Side-chain choices in a minibinder for phosphoribosylformylglycinamidine synthase

The binder covers an exposed strand on phosphoribosylformylglycinamidine synthase, where aromatic side chains lie between acidic ones and a helix runs alongside. The 78-residue minibinder pairs its first strand with this surface and rests its first helix against it.

Target sequence: MLMKHLMRGGTTMKFKALVFIRLRSQVDDSPGNAVRDACKRLSELDIKKLRLGKVIDIWIEAPDKEYAAKEVTRLSGRFLANTVMEDWYYELTEIDSFPQGVE

Starting binder sequence: EPELVFAPSPDGKEDNVEMVADYLADAPKRGVSPERVQRVARLIREAAEDPEKGRQALAELREINPPLAASFEKILAQ

The two are predicted to dock like this:
């Protein structure tokens, strides 16, 4: 009972991670250049630079925030980003409930 | 308040410092002048070689962007 109580806040908690992934500045972004050219044809804006990136939403159940952060860091560096070509960072927030459709 | 975590840098603190400064410069800014944001971003970039500027940046960040301040403090401790 005491061990269970002491671990209650860390037993299972819900988190949302928002992972931002962008090409490193020195890496050429051919798809981004193509989008920039298309946008310039459709707009009067003088678009000087346009680079594409990824945003990944992750809903996680974990015993505590440190565990969640460790696992999101590992996923980001091993699976979500190409670390040769991309940088990443994430925002991790504790949440009360998962969105609809999470089972 | 979200917790911010930046990628480990293979080249050390300098890359992480740049990412933090870029995040600050690009993040939505409520009640913070563009001049203050740019000044703090410069302090962050200089912090890799000047610990006093790191302390100054951290003090400013705690006021204007507390989640970023927490991440920056961890980077400085590396």
């Amino acid at each position: 009972m005491l061990m269970k109580h002491l671990m209650r806040g860390g037993t299972t908690m819900k988190f949302k991670a928002l992972v931002f992934i962008r090409l490193r500045s020195q890496v050429d972004d051919s798809p981004g250049n193509a989008v920039r050219d298309a946008c310039k044809r459709l707009s009067e804006l003088d678009i000087k630079k346009l680079r594409l990136g990824k945003v990944i939403d992750i809903w996680i159940e974990a015993p505590d925030k440190e565990y969640a952060a460790k696992e999101v860091t590992r996923l980001s560096g091993r699976f979500l980003a190409n670390t040769v070509m991309e940088d990443w960072y994430y925002e991790l927030t504790e949440i009360d409930s998962f969105p609809q459709g999470v089972e | 308040e979200p917790e911010l975590v930046f990628a480990p840098s293979p080249d050390g603190k300098e890359d992480n410092v740049e990412m933090v400064a870029d995040y600050l410069a690009d993040a939505p800014k409520r009640g913070v002048s563009p001049e203050r944001v740019q000044r703090v971003a410069r302090l962050i970039r200089e912090a890799a070689e000047d610990p006093e500027k790191g302390r100054q940046a951290l003090a400013e960040l705690r006021e204007i962007n507390p989640p970023l301040a927490a991440s920056f403090e961890k980077i400085l401790a590396q």

Initially, binder residues E3, V5 and A7 form backbone hydrogen bonds with target L92, Y90 and W88, respectively. Binder L4 lies against target E91, F6 against Y89 and P8 against W88. From the binder's helix, M19 meets target D87, while Y23 touches Y89 and hydrogen-bonds to E91.

All structures and effects here come from comparing computed models, not from measurement. Each trial alters the parent sequence, meaning the best design so far, and its substitutions carry forward only if they improve on it.

Problem 1. Is predicted binding impaired by P2R?

Solution. No, it is preserved. In the binder's opening loop, proline only grazes target E91, L92 and T93. Arginine forms a salt bridge with E91, and binder E1 gains a backbone hydrogen bond to target K65. These additions bring no clear benefit, so P2 stays.

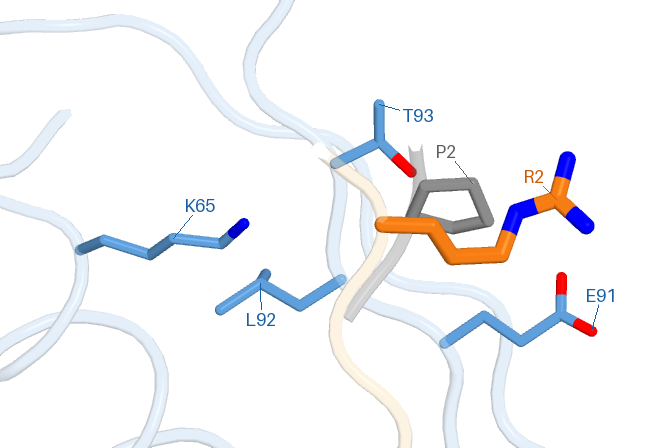
P2R near target K65, E91, L92 and T93, with the old side chain gray, the new one orange and target residues blue. Here and below, any dashes link polar atoms that lie close in one sampled model; the text counts only contacts that most of the models share.

Problem 2. Determine whether the L4V variant retains, exceeds or falls short of the parent sequence's modelled binding.

Solution. It exceeds it, and V4 is kept. This strand position gives up its contact with target E91 and only brushes Y89 and Y90, while binder P2 and Y23 now settle against E91. Valine's preference for strands may help, as may the room it leaves its neighbours.

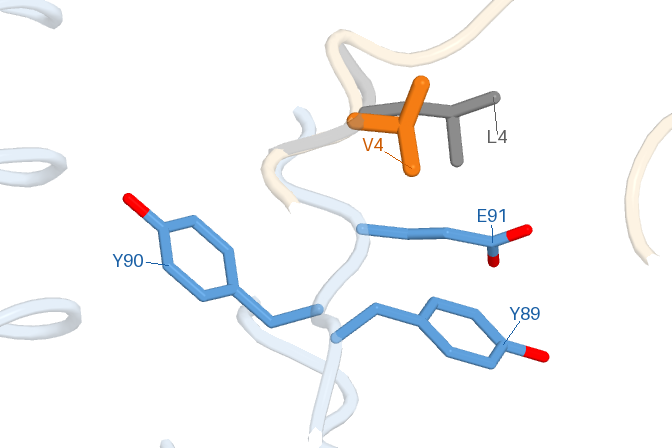
L4V beside target Y89, Y90 and E91.

Problem 3. Describe the predicted binding consequence of E3V.

Solution. Decline. Both residues touch target K65 and keep the backbone bond to L92, but binder P2 loses its contact with E91. Removing a negative charge near the lysine is a plausible cost.

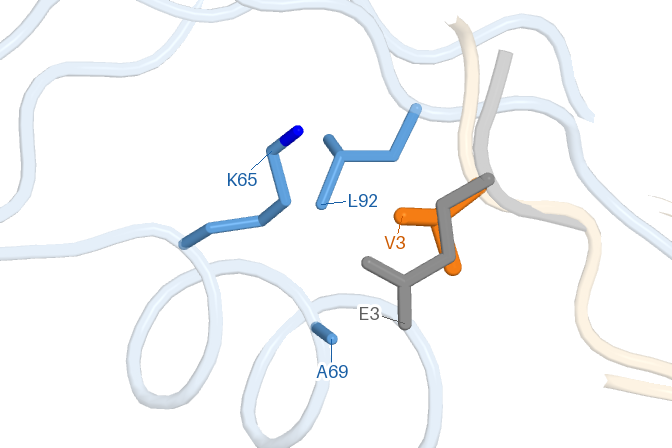
E3V with target K65, A69 and L92.

Problem 4. If E3D and D15N were adopted, would they be worth keeping for binding?

Solution. Yes, predicted binding improves, and both enter the parent sequence. The shorter D3 adds a salt bridge to target K65. On the binder's helix, D15 bridges to target R24 but sits near the like-charged D87, whereas neutral N15 gives up that bridge and hydrogen-bonds to D87. Either substitution could account for the gain.

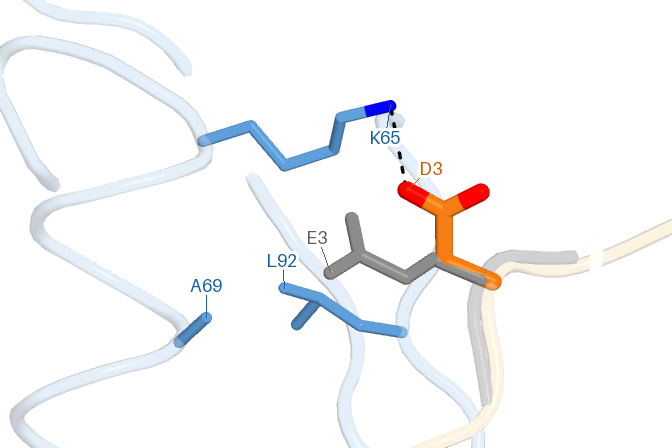
E3D with target K65, A69 and L92.

Problem 5. Do P2W and D3F together impair computed binding?

Solution. Yes, severely. W2 reaches target E91 and T93, and F3 lies against K65, A69 and L92, but the salt bridge to K65 disappears. The wider aromatic contact apparently cannot replace the charge pair, although the tryptophan may share the blame.

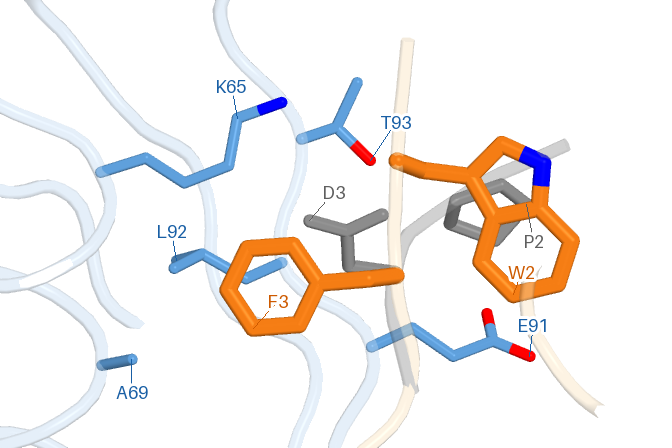
D3F and P2W among target K65, A69, E91, L92 and T93.

Problem 6. Does the variant with P2L and F6V retain, exceed or fall short of the parent sequence's expected binding?

Solution. It falls far short. In the parent sequence, P2 rests on target E91 and F6 on Y89. The variant cannot be placed reliably on the target, so its contacts are unknown, and loss of the aromatic pairing is only a possible cause.

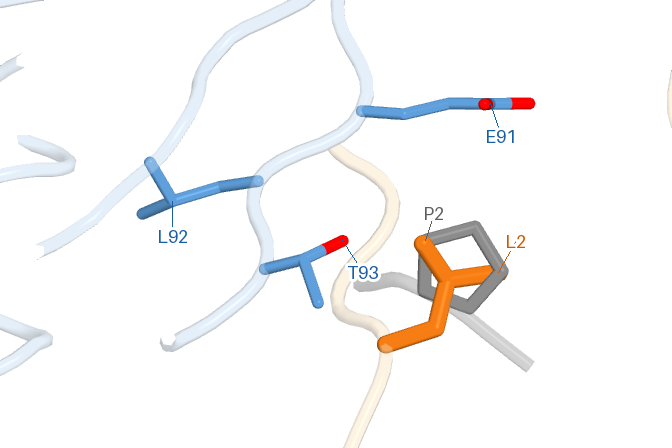
P2L near target E91, L92 and T93.

Problem 7. What does M19Y do to modelled binding?

Solution. Decline, and a large one. Tyrosine keeps this helix position's contact with target D87 and adds a hydrogen bond to it, but binder N15 loses its own bond to D87. The rigid ring may fit less readily than flexible methionine.

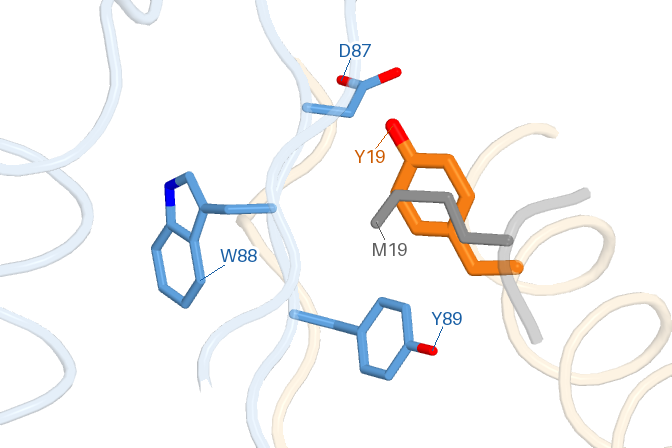
M19Y beside target D87, W88 and Y89.

Problem 8. Would A7N be worth keeping for binding purposes?

Solution. No, predicted binding declines. Asparagine, like alanine, touches target W88 and pairs with its backbone, so the contacts do not explain the loss.

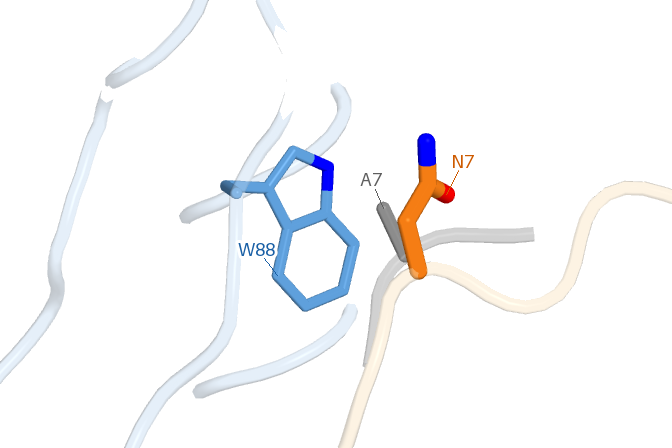
A7N next to target W88.

Problem 9. Is computed binding impaired by V5I with F6W?

Solution. Yes, greatly. Beforehand, V5 pairs with and leans on target Y90, and F6 meets Y89. Afterwards, no dependable bound arrangement emerges. The larger side chains may crowd the paired strands, but neither is tested alone.

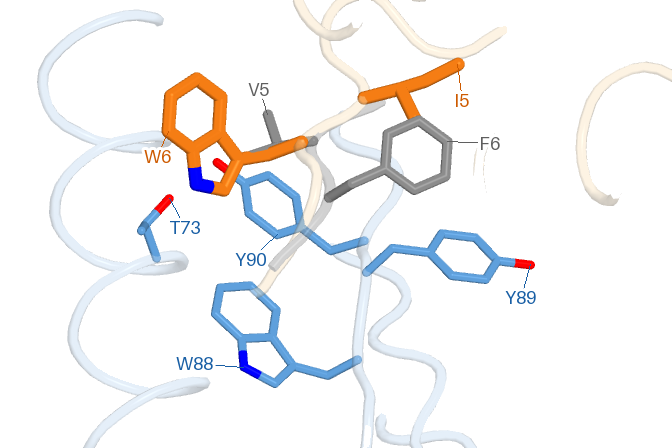
V5I and F6W with target T73, W88, Y89 and Y90.

Problem 10. Determine whether D3A with V5F retains, exceeds or falls short of the parent sequence's predicted binding.

Solution. It falls short. F5 extends beyond target Y90 to A69 and L92, and both positions keep their backbone bonds. However, A3 loses the contact and salt bridge with K65, and binder N15 loses its bond to D87. These polar losses may outweigh the extra packing.

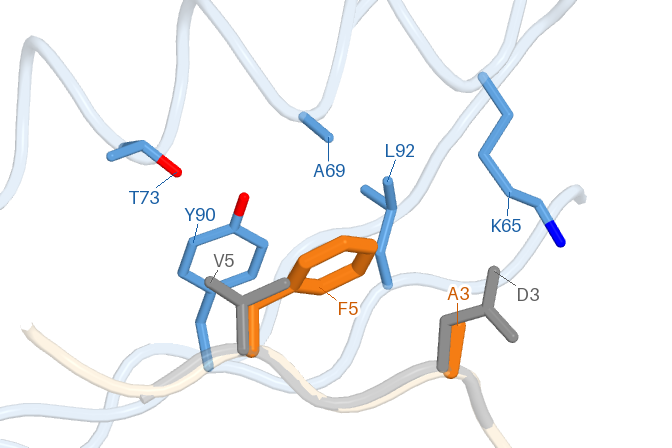
V5F and D3A among target K65, A69, T73, Y90 and L92.

Problem 11. Give a verdict on the expected effect of A7W on binding.

Solution. Decline, by a wide margin. Tryptophan touches target T73 as well as W88, but the backbone bond to W88 is gone. Its bulk probably pries the strands apart here.

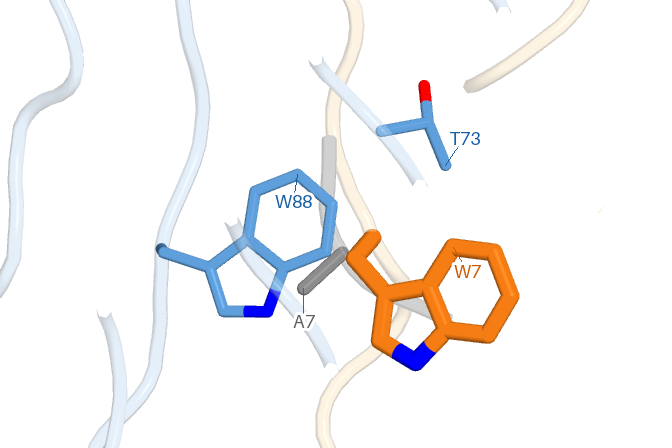
A7W with target T73 and W88.

Problem 12. If P2E were adopted, would it deserve to stay?

Solution. No, modelled binding drops sharply. Proline's contact with target E91 gives way to two negative charges close together, and the binder shifts. Repulsion is the likely reason, consistent with arginine being tolerated here.

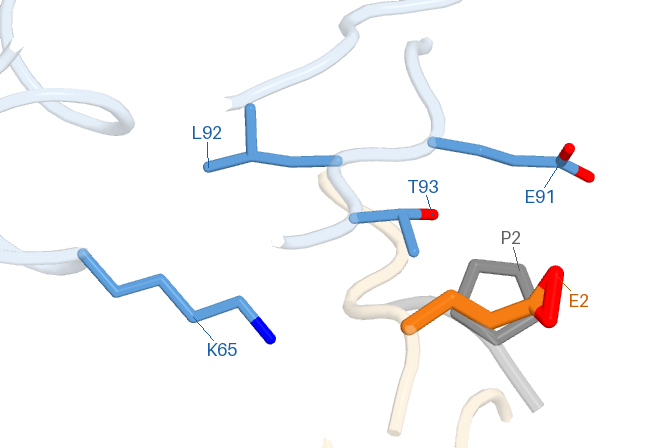
P2E near target K65, E91, L92 and T93.

Problem 13. Is predicted binding impaired by N16Q?

Solution. Not at all; it is enhanced, and Q16 joins the parent sequence. Neither residue at this helix position makes a lasting contact with the target, so the contacts leave the gain unexplained.

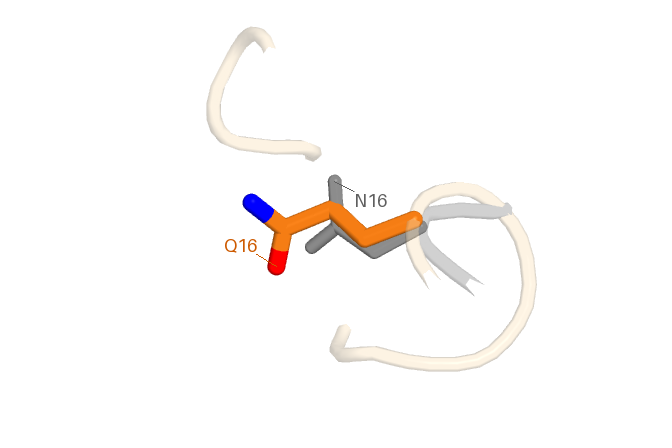
N16Q, with no target residue near enough to draw.

Problem 14. Does D3E with V4L retain, exceed or fall short of the parent sequence's computed binding?

Solution. It falls short. Restoring these starting residues removes the salt bridge to target K65. L4 touches E91 again, while binder P2 and Y23 stop packing against it. This mirrors trials 2 and 4, suggesting that the shorter side chains fit this stretch better.

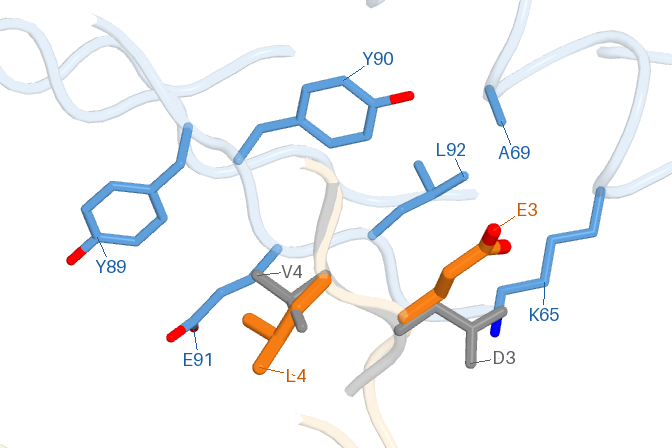
D3E and V4L with target K65, A69, Y89, Y90, E91 and L92.

Problem 15. Describe the modelled binding consequence of F6I.

Solution. Decline. Isoleucine still touches target Y89, so no partner is lost. A flat ring may simply match the tyrosine better than a branched chain does.

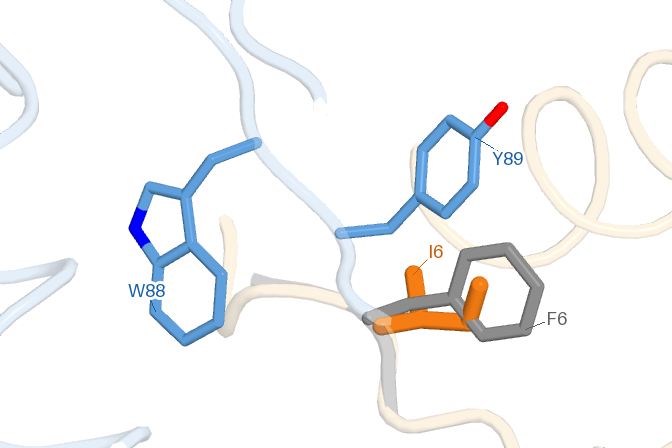
F6I beside target W88 and Y89.

Problem 16. Would V4S and A7V together be worth keeping?

Solution. No, expected binding declines steeply. The binder slides along the target strand. V7 pairs with Y90 where A7 pairs with W88, binder S9 takes over W88, and position 4 moves from near Y89 and Y90 to E91 and T93. Binder D3 loses its bonds to K65 and L92, and P2 leaves E91. Releasing this end of the strand probably costs more than the new pairing returns.

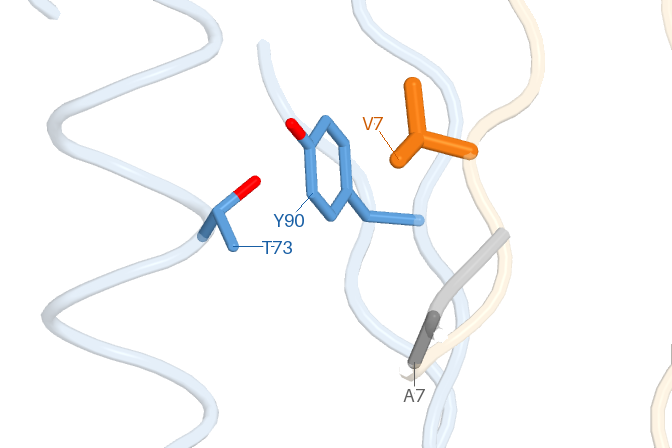
A7V near target T73 and Y90, with the old binder overlaid on the new pose.

Problem 17. Does M19I impair predicted binding?

Solution. Yes, it does. Both residues touch target D87 and Y89 in this comparison, and binder D3 even gains packing against K65, so the contacts offer no clear cause. Together with M19Y, the result suggests a preference for a flexible, unbranched chain.

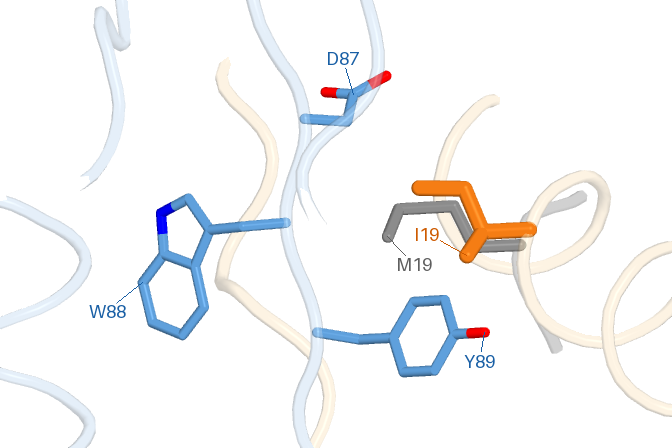
M19I beside target D87, W88 and Y89.

Problem 18. Determine whether A7L with P8W retains, exceeds or falls short of the parent sequence's modelled binding.

Solution. It exceeds it, and both substitutions are kept. P8 only rests against target W88, whereas W8 also pairs with its backbone and reaches T83. Position 7 moves from W88 to Y89 as the binder shifts. Binder V4 now touches K65 and pairs with L92, D3 trades its salt bridge for a hydrogen bond to the E94 backbone, and V5 leaves Y90. Unlike proline, tryptophan has a backbone NH to donate, which may favor the new alignment.

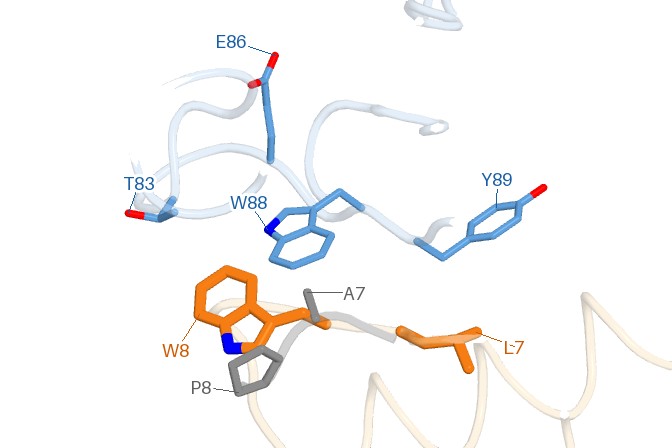
P8W and A7L with target T83, E86, W88 and Y89.

Problem 19. How does W8L affect predicted binding?

Solution. Decline, and a steep one. Leucine keeps the backbone bond and contact with target W88 but no longer reaches T83. Backbone pairing alone seems insufficient, and the broad indole ring probably supplies much of this position's value.

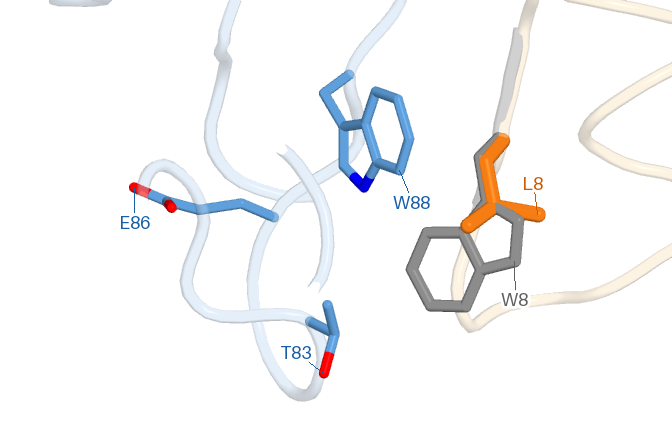
W8L with target T83, E86 and W88.

The best design overall comes from trial 18. It carries E3D, L4V, A7L, P8W, D15N and N16Q, has a confidently modelled interface, and is predicted to bind far better than the start.

Final binder sequence: EPDVVFLWSPDGKENQVEMVADYLADAPKRGVSPERVQRVARLIREAAEDPEKGRQALAELREINPPLAASFEKILAQ

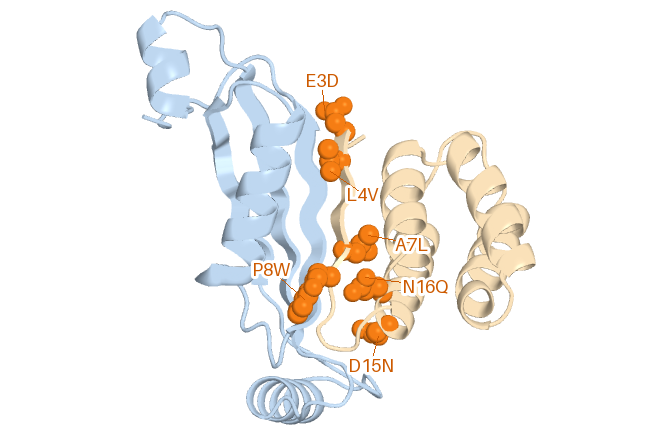
The whole final complex, with the target pale blue, the binder pale orange and side chains that differ from the start as orange spheres.

For this target, the predictions favor a binder strand paired along the exposed backbone, with D3 and V4 bonding to target L92, F6 to Y90 and W8 to W88. They favor a short acid at position 3, a compact valine at 4, phenylalanine at 6 against target T73, W88 and Y90, and tryptophan at 8 spanning T83 and W88. Leucine at 7 is supported only alongside W8, and the preferences at 3, 4 and 6 are tested only before the strand shifts.

Beyond the strand, binder S9 hydrogen-bonds to target D87, P10 nestles among R24, T83, V84, E86 and D87, and D11 bonds to R24 and Q26, although no trial varies these three. On the helix, the favored design has a neutral amide at 15 and flexible methionine at 19 facing target D87, glutamine at 16, and Y23 against Y89 and E91.

The predictions argue against an acid at binder position 2 near target E91, tyrosine or isoleucine at 19, and shrinking W8 to leucine. They also disfavor added bulk that breaks a backbone bond or salt bridge without establishing new pairing in its place.